# Shaping a nanobody against a helix-turn-helix protein

The target is an HTH cro/C1-type domain-containing protein from Bacillota. Its binding site lies mainly along a helix near the N-terminus, and the binder is a 121-residue nanobody (VHH).

Target sequence: MPNAYIELIDSLILQRQALKISQRELASAAGISWTEVALMEQKKHMVQLRALLRIAAALNCKLVAVSVE

Starting nanobody: QVQLQESGGGLVQPGGSLRLSCAASGRTLSSYMASWFRQAPGKEREFVAVAGRTEGFTFYADSVQGRFTVSRDDAKNTVYLQMNSLKPEDTAVYYCAILETSDSSPPKVYWGQGTQVTVSS

A model of the two together, with the target as the first chain:
């Protein structure tokens, strides 16, 4: 599992915790199953991009690509 | 258990600088993603900056990009937030946090007690 993916997921966990919302509340806001949120945070496998975008949006986050120089 | 202690807050004039420190005990910070959040009165806690475990993994809120720099000193078990070009809108209590994760237990965030930063003339 790429380090960049692990760091991305950890930053989303931090955001969820900072907002004081549960995994179930996040799942509801993102329109995905609670199981999908729980599995994402366990990092046992990489989640689909669609789910990741929904989760980020529910956390008031955006995903962007930036060039590296 | 890990304990986080922020320091370095205070009163500063607009355009000034402060450096916040977050010293950890009980755990080695180098193993964790560390971050800074802030909370102004009547507002929700908001993200400021994150320093990941991977060197160079740093990100900032748009409102502080270019003015704040997060760094860590693993030898001192401390994470820093250098705040330059401070604005009144930066007035808040600043909290450091670390995230503990494993594949066998729920994630846990440890928060410090906070340090007050006030930007006022």
């Amino acid at each position: 599992m790429p380090n960049a993916y692990i760091e991305l997921i950890d930053s989303l966990i931090l955001q969820r915790q900072a907002l004081k919302i549960s995994q179930r509340e996040l799942a509801s806001a993102a329109g995905i199953s609670w199981t999908e949120v729980a599995l994402m945070e366990q990092k046992k496998h990489m989640v689909q991009l669609r789910a990741l975008l929904r989760i980020a949006a529910a956390l008031n986050c955006k995903l962007v690509a930036v060039s590296v120089e | 258990q890990v304990q986080l202690q922020e320091s370095g807050g205070g009163l500063v004039q607009p355009g000034g600088s402060l450096r916040l420190s977050c010293a950890a005990s009980g755990r080695t910070l180098s193993s964790y993603m560390a971050s800074w959040f802030r909370q102004a009165p009547g507002k929700e806690r908001e993200f400021v900056a994150v320093a990941g475990r991977t060197e160079g993994f740093t990100f900032y809120a748009d409102s502080v990009q270019g003015r704040f720099t997060v760094s860590r000193d693993d030898a001192k078990n401390t994470v820093y937030l250098q705040m330059n070009s401070l604005k009144p809108e930066d007035t808040a209590v600043y909290y450091c946090a670390i995230l503990e994760t494993s594949d066998s237990s729920p994630p846990k965030v440890y928060w410090g007690q906070g340090t007050q930063v006030t930007v006022s003339s």

The site runs from the target's acidic E7 and D10, past hydrophobic I13 and L14, to Q17, A18 and the loop residue K20. Numbering is sequential along each chain and follows no antibody scheme. All structures here are computed, so every effect on binding is a prediction rather than a measurement.

## T to I at position 58, P to A at position 107

What do these substitutions in CDR2 and CDR3 do to the starting nanobody?

Prediction: The candidate is predicted to bind better and becomes the working design. Position 58 has no lasting target contact before or after. P107 rests against target I13 and makes a backbone hydrogen bond to Q17, whereas A107 only grazes D10, I13 and K43.

Elsewhere, binder R53 trades salt bridges with target E7 and D10 for a hydrogen bond to N3, and binder R45 settles against A18, near the like-charged K20. These mixed changes do not readily explain the gain, and neither substitution can be credited alone.

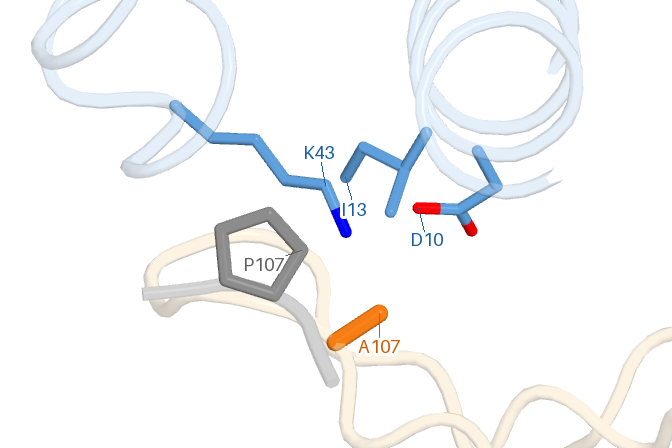
P to A at position 107 near target D10, I13 and K43, with the old binder laid onto the new pose, the old side chain gray, the new one orange and target residues blue. Here and below, any dashes link polar atoms that lie close in one sampled model; the text follows the consensus of the predictions, so the two can differ.

## L to Y at position 99, T to Y at position 101

How does CDR3 respond to a pair of tyrosines?

Prediction: They are predicted to destabilize the complex greatly and are dropped. In the working design, L99 lies against target D10, I13 and L14, while T101 hydrogen bonds to D10 and K43. The candidate has no reliable placement, possibly because the rings crowd the helix.

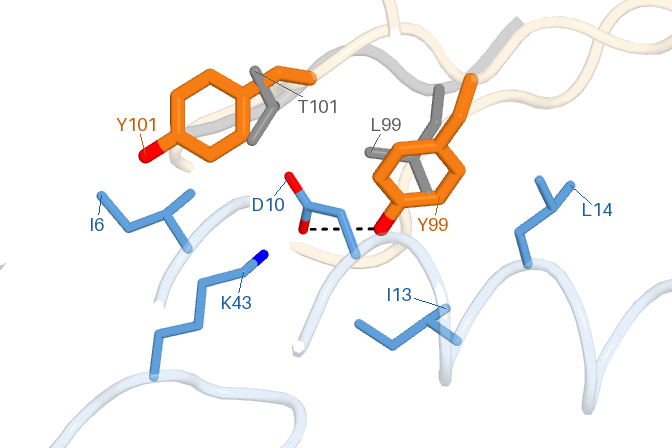
L to Y at position 99 and T to Y at position 101, with target D10, I13, L14 and K43.

## G to K at position 52, R to K at position 53

What follows from adjacent lysines in CDR2?

Prediction: This candidate is predicted to bind far worse, so the working design stays. G52 skims target E7, while R53 hydrogen bonds to N3, leans on I6 and E7, and makes a backbone hydrogen bond to E7. Where the lysines would sit is uncertain, and their effects cannot be separated here.

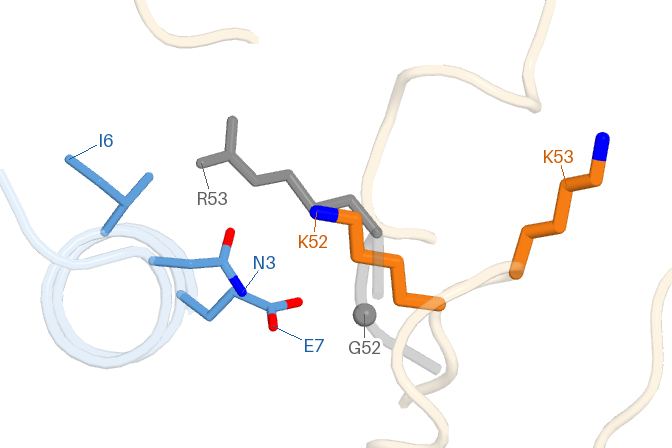
G to K at position 52 and R to K at position 53, laid onto the earlier pose beside target N3, I6 and E7.

## M to H at position 33, R to Y at position 53

How do rings in CDR1 and CDR2 fare?

Prediction: The pair is predicted to destabilize the complex and is not kept. M33 touches target E7, D10 and L14; H33 hydrogen bonds to E7 and touches D10 and S11, but leaves L14. Y53 keeps I6 and E7 but loses the bond to N3. Binder V109 also slips off L14, so poorer burial of that leucine may outweigh new contacts elsewhere.

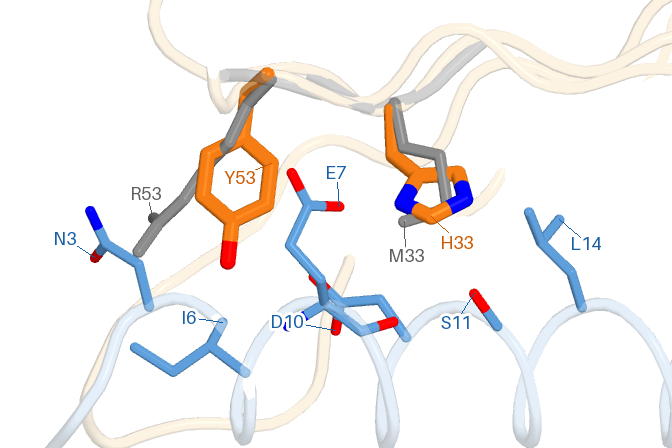
M to H at position 33 and R to Y at position 53, with target N3, E7, D10 and L14.

## S to R at position 105

Does an arginine at this CDR3 position matter?

Prediction: Computed binding is essentially unchanged, and serine stays. S105 brushes target E41, Q42 and K43, and R105 brushes only Q42, suggesting a peripheral position.

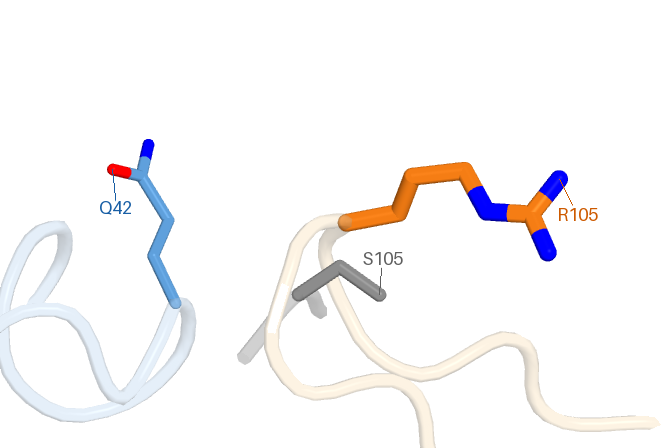
S to R at position 105, beside target Q42.

## V to E at position 109

What does a negative charge do here in CDR3?

Prediction: It is predicted to destabilize the complex severely, and valine remains. V109 sits against target L14 and Q17, whereas the glutamate candidate finds no dependable pose. Burying a carboxylate beside a leucine is probably costly.

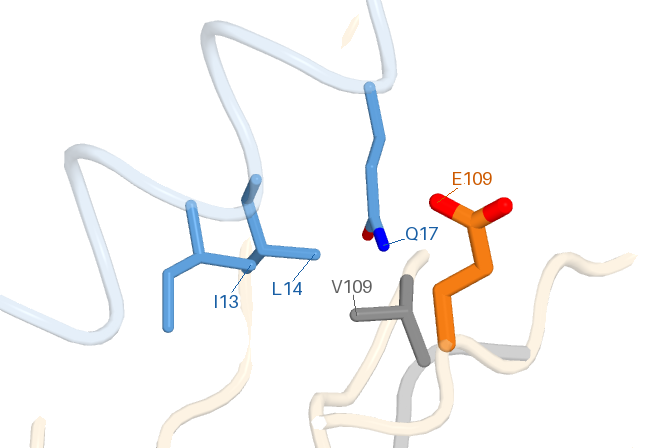
V to E at position 109, with target I13, L14 and Q17.

## F to E at position 57, T to I at position 101

What if CDR2 gains an acid while CDR3 loses a hydroxyl?

Prediction: The nanobody is predicted to bind much worse, and both substitutions are discarded. F57 lies against target E7, and T101 hydrogen bonds to D10 and K43. No trustworthy arrangement emerges for the candidate. Glutamate might repel E7, and isoleucine's side chain cannot hydrogen bond, so either could contribute.

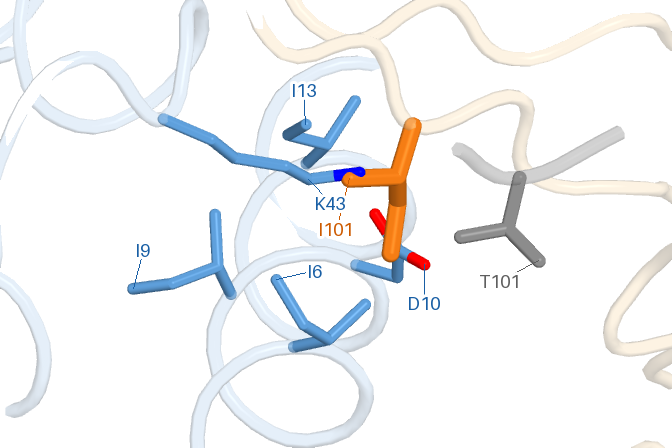
T to I at position 101, laid onto the earlier pose near target D10, I13 and K43.

## G to A at position 52

What difference does one methyl group make in CDR2?

Prediction: Alanine is predicted to destabilize the complex sharply, so glycine is retained. G52 makes only glancing contact with target E7, and the alanine candidate cannot be placed with confidence. That contact hardly explains the loss; the loop may need glycine's small size or backbone freedom.

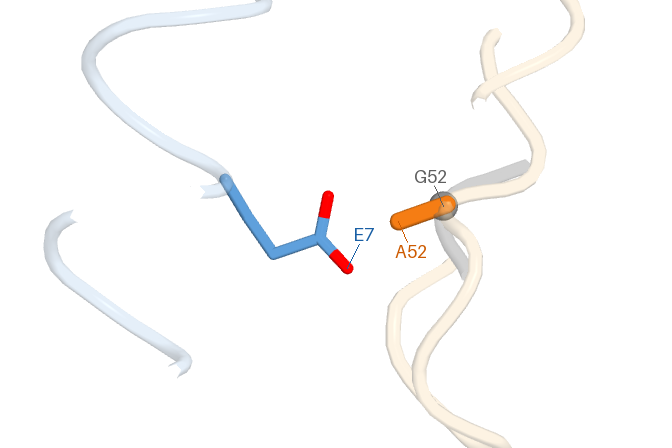
G to A at position 52, beside target E7.

## G to R at position 52, S to T at position 104

How does arginine fare there, alongside a threonine in CDR3?

Prediction: This candidate is predicted to bind far worse and is set aside. G52 grazes target E7, S104 grazes Q42, K43 and K44, and the new contacts are unresolved. Arginine could in principle pair with E7, but the result fits a need for glycine, although T104 may contribute.

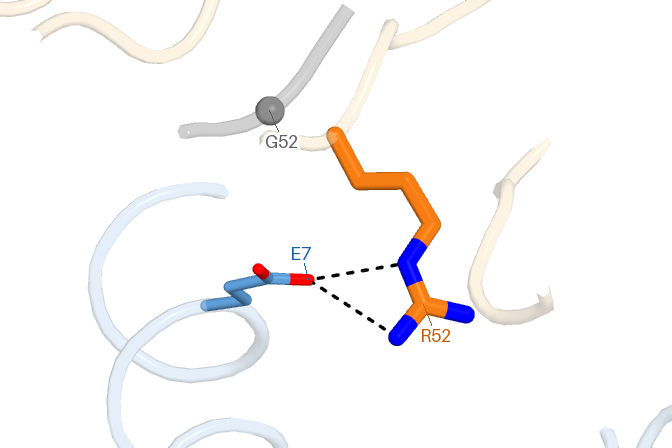
G to R at position 52, beside target E7.

## R to K at position 53

What happens when only this basic CDR2 residue changes?

Prediction: Lysine is predicted to bind worse, and arginine stays. K53 preserves the backbone hydrogen bond to target E7 but gives up the bond to N3 and the packing against I6 and E7. Binder T54 and T101 also lose hydrogen bonds, to N3 and D10 respectively. Positive charge alone appears insufficient.

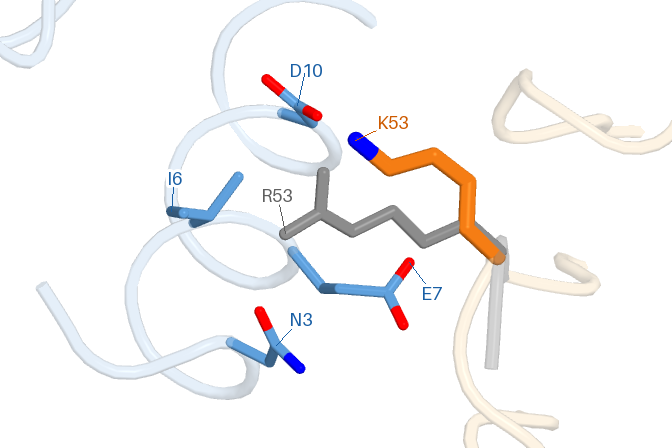
R to K at position 53, with target N3, I6, E7 and D10.

## V to L at position 109

What does a longer aliphatic side chain do here?

Prediction: Leucine is predicted to stabilize the complex and enters the working design. It keeps valine's contacts with target L14 and Q17, reaches A18 and adds a backbone hydrogen bond to Q17. The extra carbon probably fills this nonpolar patch more fully. Meanwhile, binder R53 regains its salt bridges with E7 and D10, and binder F47 meets Q15.

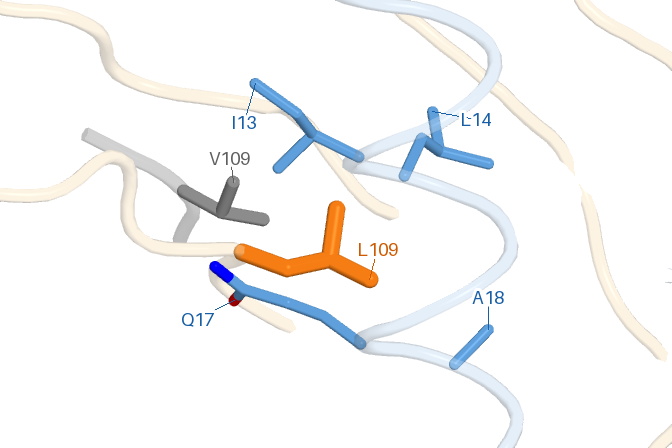
V to L at position 109, with target I13, L14, Q17 and A18.

## R to Y at position 53, L to F at position 109

How do aromatic residues at both ends of the site behave?

Prediction: Together they are predicted to destabilize the complex greatly, and neither is kept. R53 forms salt bridges with target E7 and D10, and L109 fits against L14, Q17 and A18. The candidate's placement is unreliable; lost pairing with D10 or a poorly fitting phenyl ring could be responsible.

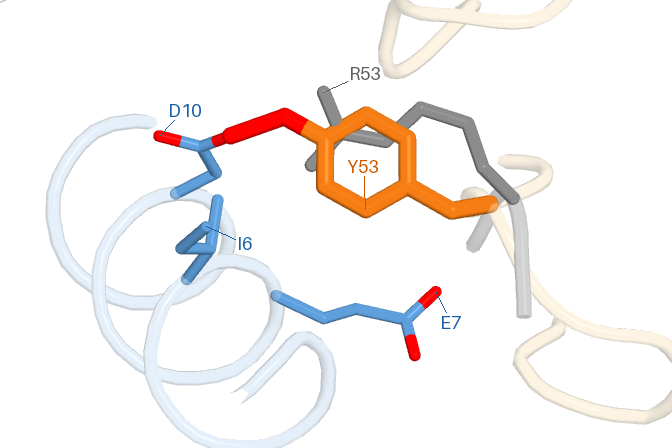
R to Y at position 53, with target I6, E7 and D10.

## R to H at position 53, E to P at position 55

What comes of histidine and proline in CDR2?

Prediction: The candidate is predicted to bind better, and both substitutions join the working design. H53 retains arginine's packing and backbone hydrogen bond with target E7, and replaces the salt bridges with a hydrogen bond to D10. Binder L99 gains contact with L14.

Position 55 makes no persistent contact in either form, but proline may stiffen the loop, and it removes a negative charge from a loop facing acidic residues. The gain cannot be assigned to either substitution alone.

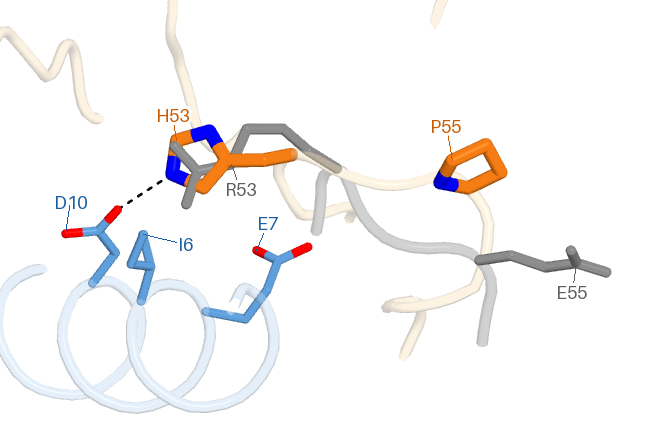
R to H at position 53 and E to P at position 55, with target I6, E7 and D10.

## L to Q at position 109

How does a neutral, polar side chain compare with leucine?

Prediction: With glutamine the nanobody is predicted to bind far worse, so leucine remains. L109 covers target L14, Q17 and A18, while the candidate has no convincing docked arrangement. Taken with the glutamate result, this suggests that polarity is unwelcome even without charge.

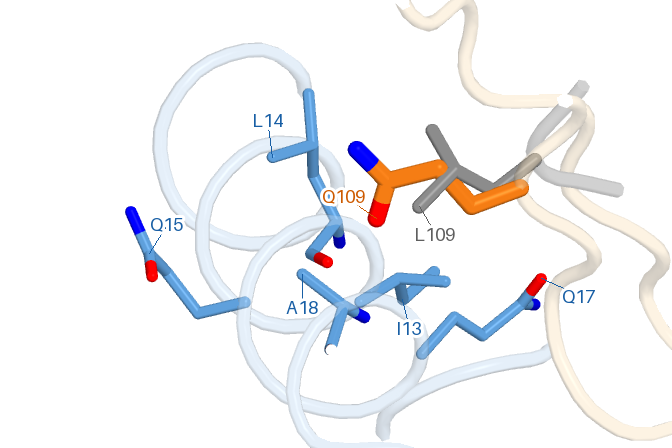
L to Q at position 109, laid onto the earlier pose near target L14, Q17 and A18.

## M to S at position 33, L to Y at position 109

What if one side chain shrinks while another grows?

Prediction: The combination is predicted to destabilize the complex severely and is dropped. M33 spans target E7, D10, S11 and L14, and L109 also meets L14. The new geometry is uncertain, but serine may leave a gap, and tyrosine may be too bulky or polar.

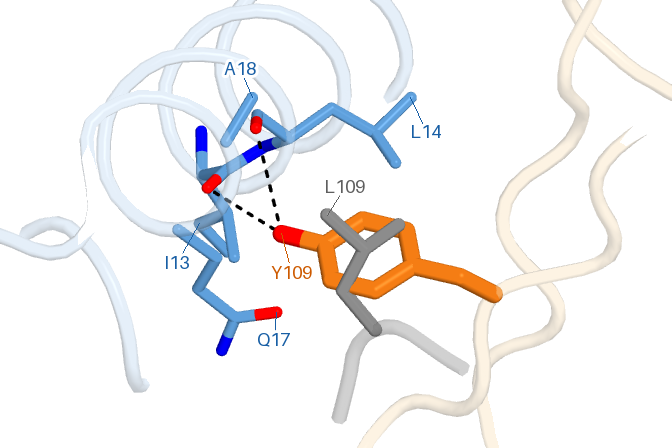
L to Y at position 109, with target I13, L14, Q17 and A18.

## K to Q at position 108

Does removing this CDR3 charge have an effect?

Prediction: The candidate is predicted to bind about equally well, and lysine stays. Both residues merely skim target Q17, which probably explains the indifference.

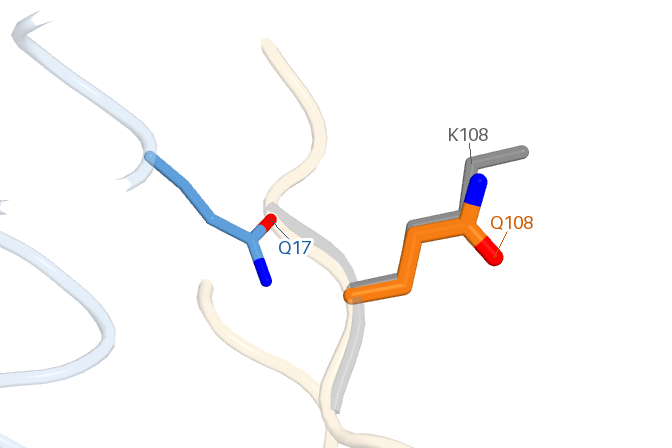
K to Q at position 108, beside target Q17.

## What does this target want from a binder?

The best design carries R to H at position 53, E to P at position 55, T to I at position 58, P to A at position 107 and V to L at position 109. It is predicted to bind far better than the start, with a confidently modelled interface.

Final nanobody: QVQLQESGGGLVQPGGSLRLSCAASGRTLSSYMASWFRQAPGKEREFVAVAGHTPGFIFYADSVQGRFTVSRDDAKNTVYLQMNSLKPEDTAVYYCAILETSDSSPAKLYWGQGTQVTVSS

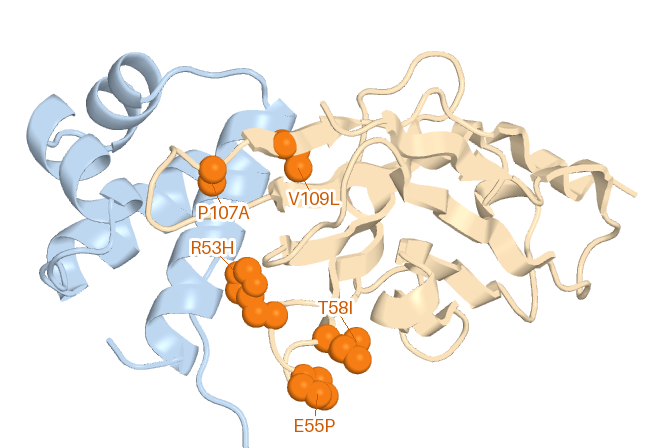
The whole final complex, with the target pale blue, the binder pale orange and side chains that differ from the start as orange spheres.

The predictions favor nonpolar cover over target I13, L14 and A18, supplied by binder M33, L99, A107 and L109 and by framework F37 and W111. In the final model, A107 and L109 also make backbone hydrogen bonds to Q17. At the helix's acidic end, they favor hydrogen bonding from binder H53 and T54, with F57 lying against target E7 and S11.

The clearest preferences are glycine at binder position 52 and an aliphatic residue at 109, where leucine is the best of those tried. The predictions argue against enlarging position 52, placing lysine at 53, or making 109 polar or acidic. Aromatics at 99, 101 and 109, tyrosine at 53, isoleucine at 101, glutamate at 57 and replacements for M33 also look unfavorable, though each appears only in paired substitutions.